Shaping a minibinder against a plant WH1 domain

The surface this binder covers is built around a short target helix lined with leucine and valine, with an arginine near one end. Loops flank it, offering a mix of greasy and charged side chains. The target is a WH1 domain-containing protein from the flowering plants (Mesangiospermae), and the binder is a 64-residue design with three helices. Every structure and binding outcome here is computed, not measured.

The target sequence: MPPPPPTNGGKLTPNLAMDAEGTRLLNLTVLQRLDPAVEDILITAAHVTLYDFNIDLNQWSRKDVEGSLFVVKRNTQPRFQFIVMNRRNTDNLVEDLLSDFEYELQPPYLLYRNAAQEVNGIWFYNQQDCDAVANLFGRILNAYARVPPKAKVPSTKRFFSPRLYMGVVLIDLC

The starting design: MKKELTEAERSVKNAIYDAAFGYLDEYAYNYVVRLLKEMGDEELLRLFTEFYERLKARRRRRRQ

Modelled complex:
């Protein structure tokens, strides 16, 4: 049984190295080697695991993607992306944060629909990271609000099906 | 632009991750430094050594 988190004193011990200024610079440099257009890291989540919704089975399946998540600002289009630096293989996850990006916070998960219209779920090792990333997604989408995005979809279409809200505890894929 | 990271760059990425969970030791650090030197990556070498010095300083403070 894992011990209670040491954060009772207000410290986030596992994330200190990831959020320190020097650590941020090192991470940024690595991200820029992967994609020279990356300008800045807006937020880091130390560890996430990705899931996709399998339409044929009508259930969630674990993706072969886990690692640190970075929300980045770029100096060209698309201006915002999030990147998971994948520890499972060399194929990193890169998702565009465009004006029509759809997401929903369902703790401990953050659900979203990607540009290919696939529904994914992000499980966050640290729930504070989940909340912070969701808030940042909202702020990015609000920055587009000067030209209203179609991501404010008419209520005739739900962002996610009712089955996606039901059994968060049912995903056991290994 | 979708480039792949070099082995040395991937090793730095993995070391940062490991450090966040308390798993970066001197042996693993020296391995990454060796790769960076072999590849001639002076920028990442400087940044990575500075990162590890700060990590060691934090470890010393926690003993107090």
């Amino acid at each position: 049984m894992p011990p209670p988190p040491p954060t009772n004193g207000g410290k986030l011990t596992p994330n200190l190295a990831m959020d320190a200024e020097g650590t941020r610079l090192l991470n940024l440099t690595v991200l820029q080697r992967l994609d020279p257009a990356v300008e800045d890291i807006l937020i880091t989540a130390a560890h996430v695991t990705l899931y996709d919704f399998n339409i044929d089975l009508n259930q969630w399946s674990r993706k072969d993607v886990e690692g640190s998540l970075f929300v980045v600002k770029r100096n060209t289009q698309p201006r915002f992306q999030f990147i998971v630096m994948n520890r499972r293989n060399t194929d990193n996850l890169v998702e565009d944060l465009l004006s029509d990006f759809e997401y929903e916070l369902q703790p401990p998960y953050l659900l979203y629909r990607n540009a290919a219209q696939e529904v994914n779920g992000i499980w966050f090792y640290n729930q504070q990271d989940c909340d912070a990333v969701a808030n940042l997604f909202g702020r990015i989408l609000n920055a587009y609000a000067r030209v209203p995005p179609k991501a404010k979809v008419p209520s005739t279409k739900r962002f996610f099906s009712p089955r996606l809200y039901m059994g968060v505890v049912l995903i056991d894929l290994c | 632009m979708k480039k792949e990271l070099t082995e040395a760059e991937r090793s730095v990425k993995n070391a940062i991750y490991d450090a966040a969970f308390g798993y970066l030791d001197e042996y693993a650090y020296n391995y990454v430094v060796r790769l960076l030197k072999e590849m001639g990556d002076e920028e990442l070498l400087r940044l990575f050594t500075e990162f590890y010095e700060r990590l060691k300083a934090r470890r010393r403070r926690r003993r107090q």

At the start, binder residues L5, V12, I16, L44, L47 and F51 lie along the target helix, around L26, T29 and V30. The binder's E9, D41 and E43 form salt bridges with target R33, and its D18 forms one with target R87. Binder Y17 and F21 sit beside target H47. A script chooses the edits, applying each set to the best design so far.

We begin with R10K/N14D/A19M, all in the binder's first helix. Judged against the starting design, its predicted hold is looser. D14 gains a salt bridge with target R87, while K10 and M19 only graze the target. Binder K13 loses its hydrogen bond to the backbone of target N86 and ends up near the like-charged R87, which may offset the new bridge.

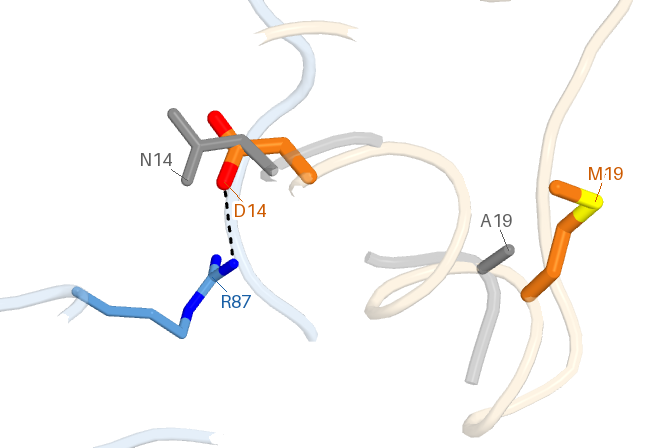
N14D and A19M near target R87, with old side chains in gray, new ones in orange and target residues in blue. The close-ups each come from a single predicted structure, whose polar contacts are dashed; the text counts only contacts that most of the models share.

L5K/K13L/R54K, set against the starting design, is predicted to be weaker. L5, in the binder's opening loop, rests against target V30, R33 and L34, whereas K5 finds no lasting partner. L13 trades the N86 hydrogen bond for contact with target N27 and V30, and K54 pairs with target D19. Putting a charge at the hydrophobic position 5 is a plausible cost.

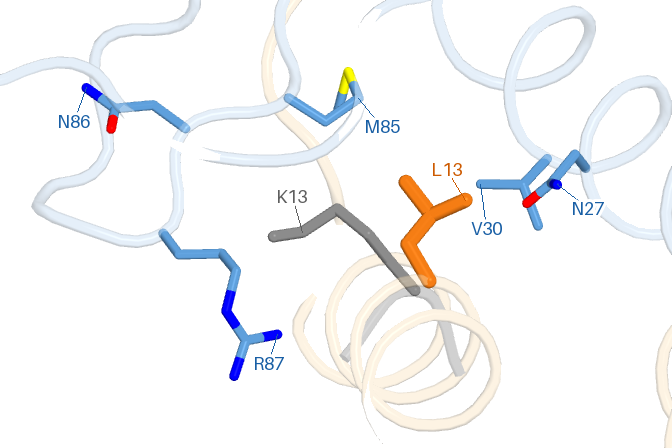
K13L with target N27, V30, M85, N86 and R87.

For Y17F/A20G/E43D/F51M, predicted binding is about unchanged. F17 gives up the hydrogen bond to target H47 but keeps the ring's contacts, and G20 makes a backbone hydrogen bond with target N15. In the third helix, the shorter D43 loses the bridge to target R33, and M51 keeps target L26 but not T23. Gains and losses may cancel.

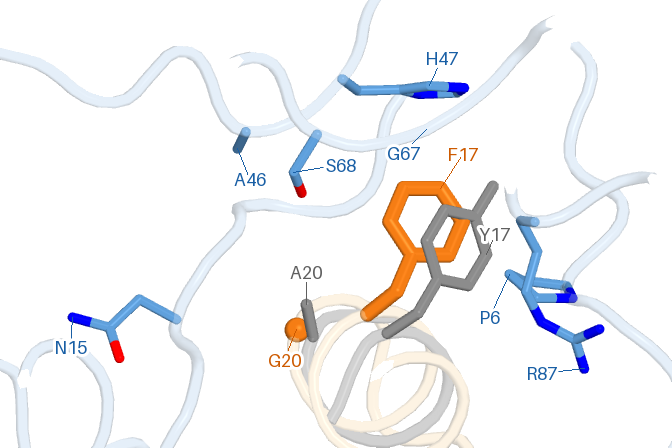
Y17F and A20G with target N15, H47, G67 and R87.

In M1K/K3E/Y17F/A20S, the modelled interaction is roughly preserved. E3 loses the backbone hydrogen bond that K3 makes with target L34, and K1 and S20 add little. F17 again nestles against target H47, G67 and R87, suggesting that the ring matters more than the hydroxyl.

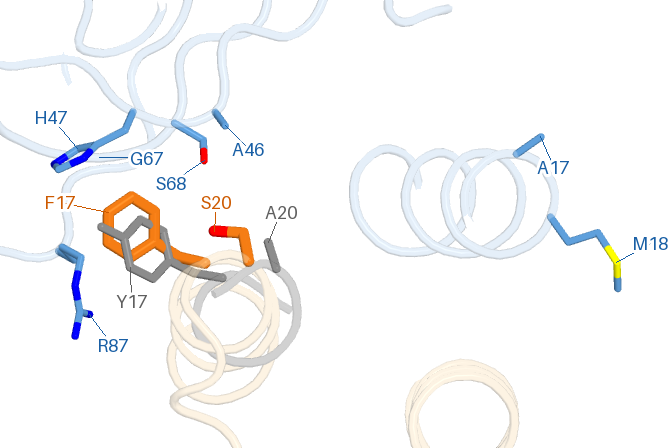
Y17F and A20S with target M18, H47, G67 and R87.

L5K/F51H/R54F is also built from the starting design, and is predicted to be a much weaker binder. H51 adds hydrogen bonds to target T23, and F54 only brushes target D19. But K5 again loses its grip, the binder settles differently, and its E9 parts from target R33. The new hydrogen bonds seem unable to make up for that.

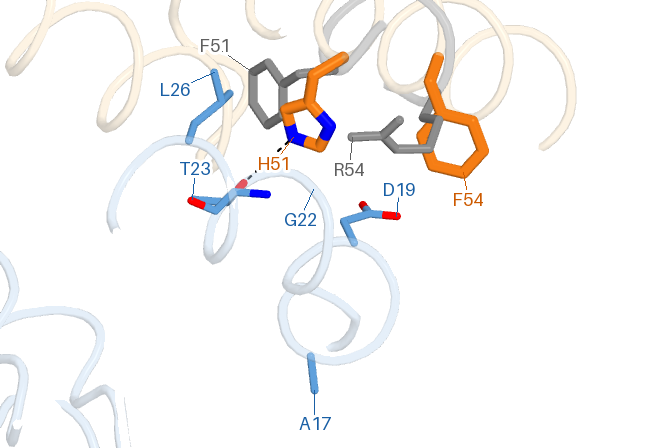
F51H and R54F with target D19, G22, T23 and L26.

Should L5F/R10E/Y17F/A19R be adopted, the target is expected to be held far more weakly. The binder cannot be placed reliably, so contacts offer no explanation. Since Y17F appears in two candidates that hold level, suspicion leans toward the bulkier ring at position 5 or the charge changes in the first helix.

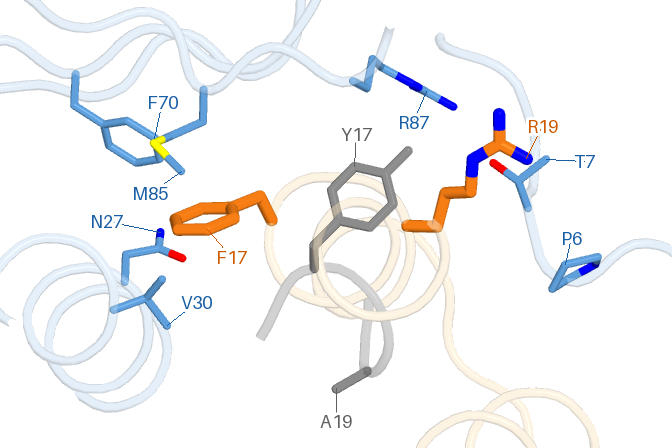
Y17F and A19R with target N27, V30, M85 and R87.

Judged against the starting design, K3R/L5M/F21R has a far looser predicted hold. R3 hydrogen bonds to the backbone of target R33, and M5 keeps target L34 while exchanging V30 and R33 for M85. F21 fits against target A46, H47 and Y125, but R21 merely skims the surface. A long, charged side chain probably suits that partly hydrophobic patch poorly.

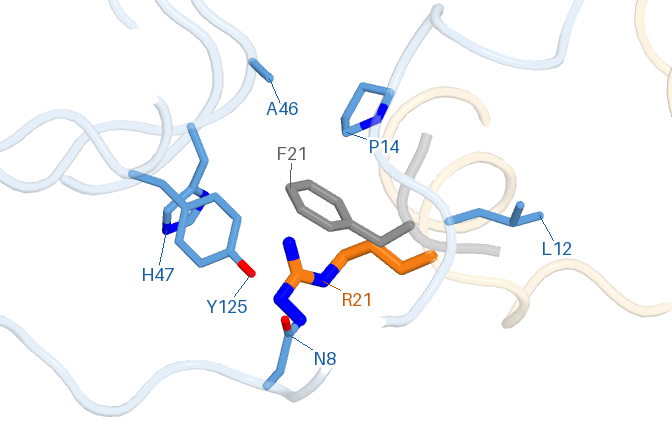
F21R with target L12, P14, A46, H47 and Y125.

L5I/E9Y/D18Y comes out much weaker than the starting design in the prediction. The tyrosines replace salt bridges to target R33 and R87, although Y9 still leans on R33 and Y18 hydrogen bonds to R87 beside the target's proline-rich tail. I5 hardly reaches target L34, and the binder moves. Acids appear to be better partners for these arginines.

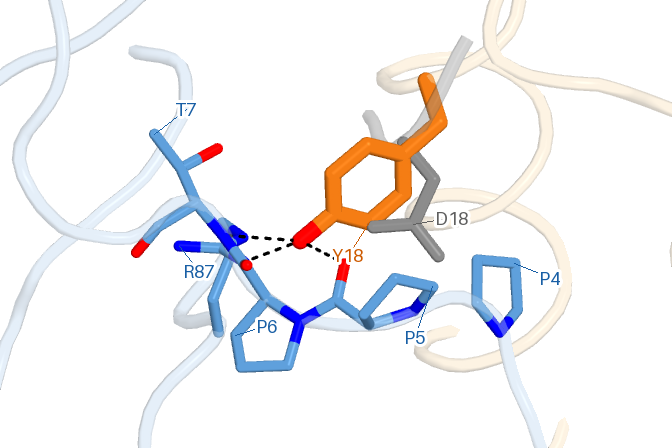
D18Y with target P4, P5, P6 and R87.

With K3R/L5M/E43K/L47Q, predicted binding deteriorates sharply. R3 again reaches the backbone of target R33, but M5 leaves the target helix for M85. K43 gives up the R33 salt bridge, and Q47 trades leucine's contact with target L25 for a hydrogen bond to T29. Loosening several holds on one helix together may be the trouble.

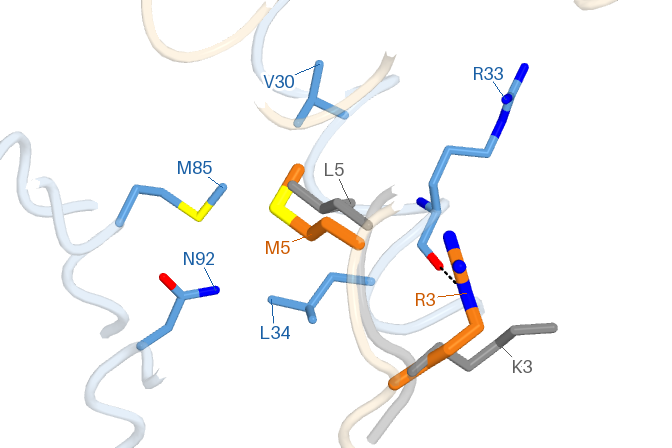
L5M and K3R with target V30, R33, L34 and M85.

In K2M/K3R/Y23E, the modelled interaction is strengthened, and this becomes the best design so far. Where K2 only grazes target L34, M2 settles among L34, D35, I83 and V94, a largely greasy patch suited to methionine. R3 keeps the backbone bond to target L34 and adds one to R33, despite their like charges. Position 23 has no steady contact either way. M2 is an appealing explanation, though no candidate tests it alone.

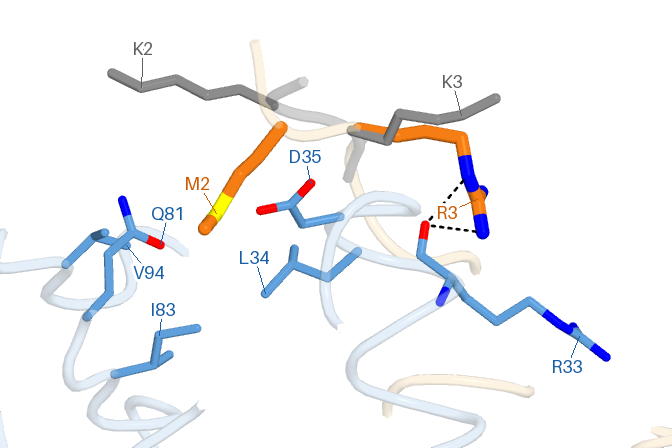
K2M and K3R with target R33, L34, D35, I83 and V94.

E9G/D18N/F21M/F48Y, built on that new design, is predicted to be a far weaker binder. G9 loses the salt bridge to target R33, and N18 keeps only a hydrogen bond to target R87. M21 abandons the patch that F21 covers, from target L12 and P14 to Y125. Y48 gains contact with target L26, apparently too little in return.

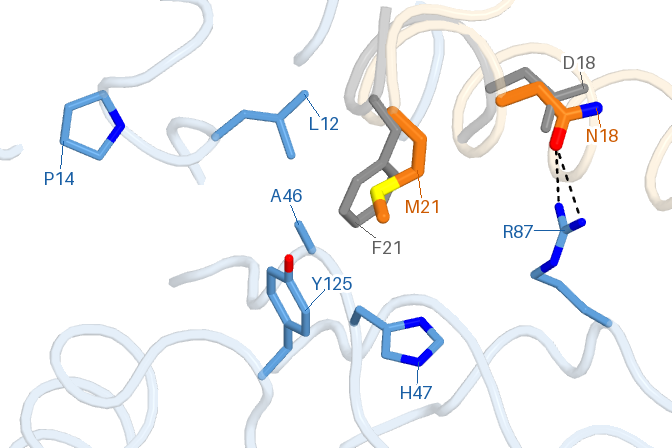
F21M and D18N with target L12, P14, H47, R87 and Y125.

If R3Q/N14S/F21L/D41Y is adopted, the expected hold is much weaker. Q3 loses the bond to the backbone of target R33, and S14 loses the one to target R87. L21 retains only target P14. Y41 touches R33 but cannot pair with its charge, and binder E43 loses its bridge too. The damage is probably shared.

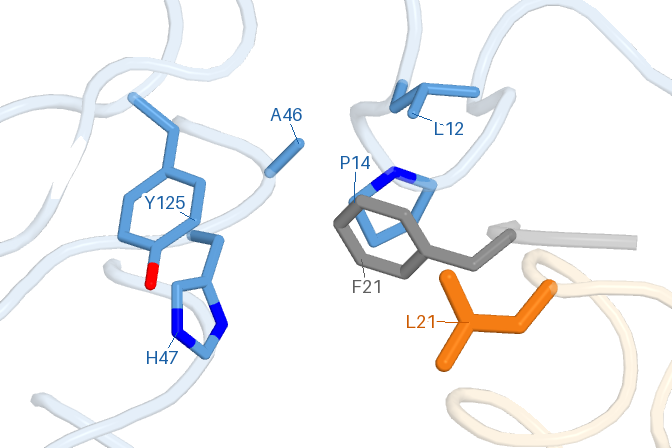
F21L with target L12, P14, A46, H47 and Y125.

Judged against the best design so far, Y17F/E23I/E43D/F48L has a far looser predicted hold. F17 drops the hydrogen bond to target H47 and D43 the bridge to target R33, but an earlier candidate tolerates both. I23 and L48, like the residues they replace, have little or no contact with the target. The contacts do not explain a drop this large.

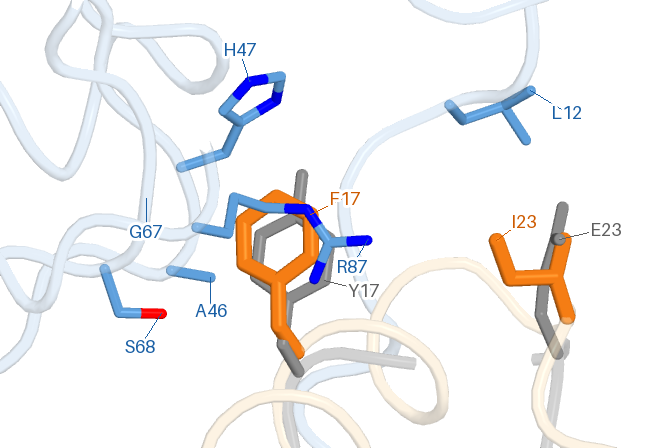
Y17F and E23I with target L12, H47, G67 and R87.

E4K/L5M/R10F/F21A is predicted to be stronger than the best design so far, and takes its place. K4 gains a salt bridge with target D91, and F10 lies against target R87, N89 and T90, where R10 only brushes T90. M5 keeps just target L34. The binder shifts, and A21 leaves target A46, H47 and Y125 to sit against L12, T13 and P14. Its small size may let the first helix approach that loop, but the edits share the credit.

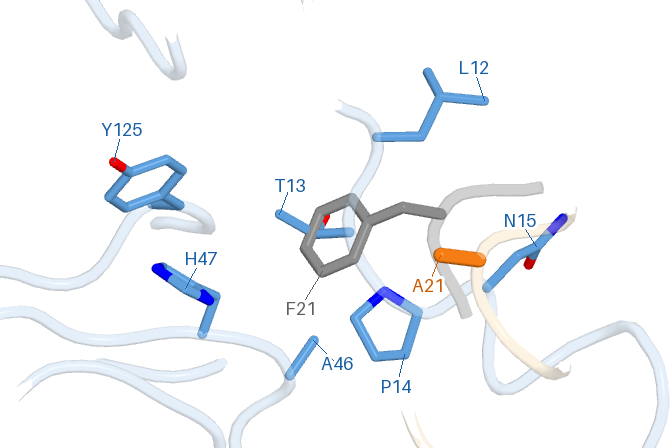
F21A with target L12, T13, P14, H47 and Y125.

For K13L/A21N/R54Y, made on this updated design, predicted binding deteriorates. L13 gains target V30 but loses the N86 hydrogen bond, and Y54 loses the salt bridge that R54 now makes with target D19. N21 only skims target T13 and P14, while neighbouring binder A20 loses its backbone bond to target N15. Asparagine may be too large or too polar for this close fit.

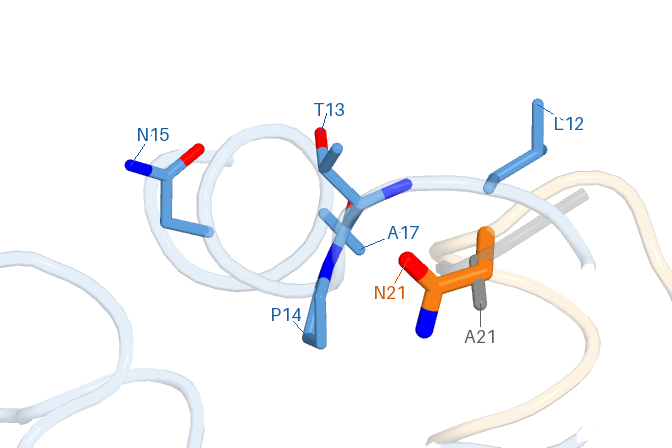
A21N with target L12, T13, P14 and N15.

In M5Y/N14I/R54F/L55E, the modelled interaction is greatly weakened. Y5 adds contact with target T90 and a hydrogen bond to N92, but I14 cannot hydrogen bond to target R87. F54 loses target D19, E55 loses target M18, and binder A20 again parts from target N15. The far end of the third helix may help steady this side of the interface.

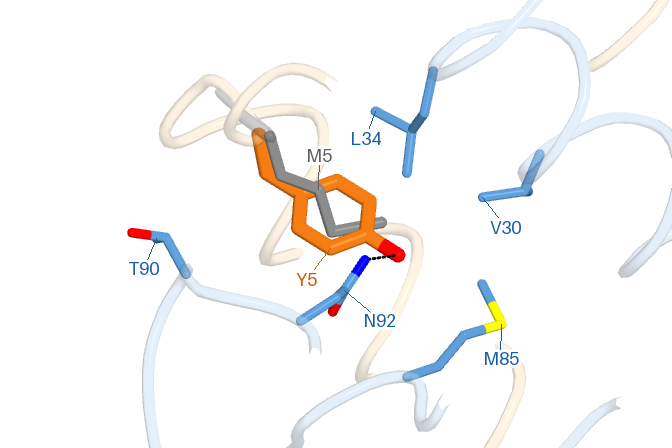
M5Y with target L34, M85, T90 and N92.

L36I/E43K/L47Q, built from the same design, is predicted to be neither clearly stronger nor weaker, so it is not kept. Position 36 stays away from the target. Q47 hydrogen bonds to target T29 and touches L26. K43 loses its bridge to target R33, but binder E9 regains one. That compensation may explain why E43K/L47Q is tolerated here, although it appears in an earlier candidate that fares badly.

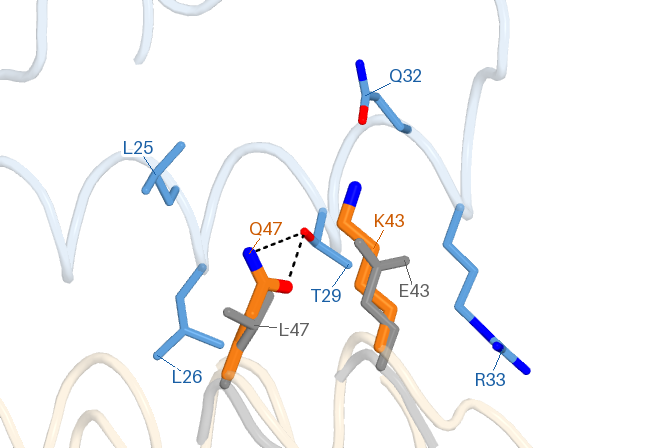
L47Q and E43K with target L26, T29, Q32 and R33.

The best design overall carries K2M/K3R/Y23E and E4K/L5M/R10F/F21A. It is predicted to bind better than the starting design, with a confidently modelled interface.

Its sequence: MMRKMTEAEFSVKNAIYDAAAGELDEYAYNYVVRLLKEMGDEELLRLFTEFYERLKARRRRRRQ

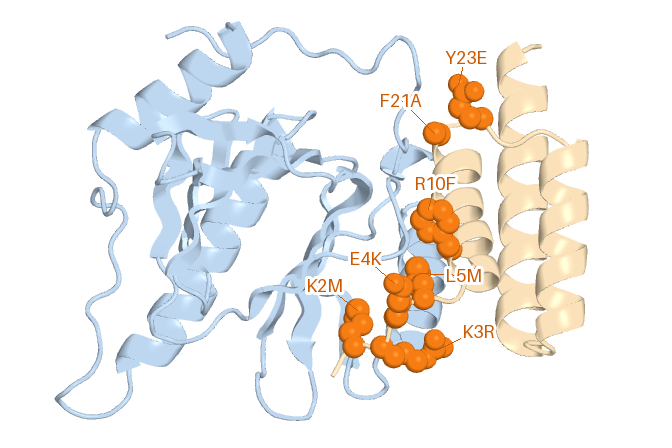
The final complex, with the target in pale blue, the binder in pale orange and side chains that differ from the start as orange spheres.

The predictions favor a hydrophobic centre, with binder I16, L44, L47 and F51 covering target L26, T29 and V30, and acidic partners for the target's arginines: D41 and E43 for R33, and D18 for R87. The bridge from position 43 can sometimes be spared, but every candidate that replaces E9, D18 or D41 fares much worse.

At the edges, they favor methionine at binder position 2 for target I83 and V94, arginine at 3 for the backbone of target R33, lysine at 4 for target D91, and leucine or methionine at 5 for target L34. The first helix does well with aromatic rings at 10 and 17, and with hydrogen bonders at 13 and 14 for target N86 and R87. Position 21 works as phenylalanine in the original placement or alanine in the shifted one. In the third helix, R54 and L55 suit target D19 and M18.

What the predictions disfavor is lysine or an aromatic ring at binder position 5, leucine at 13, arginine, methionine, leucine or asparagine at 21, and an aromatic ring at 54. Because the edits always come in groups, these preferences remain inferences about each position.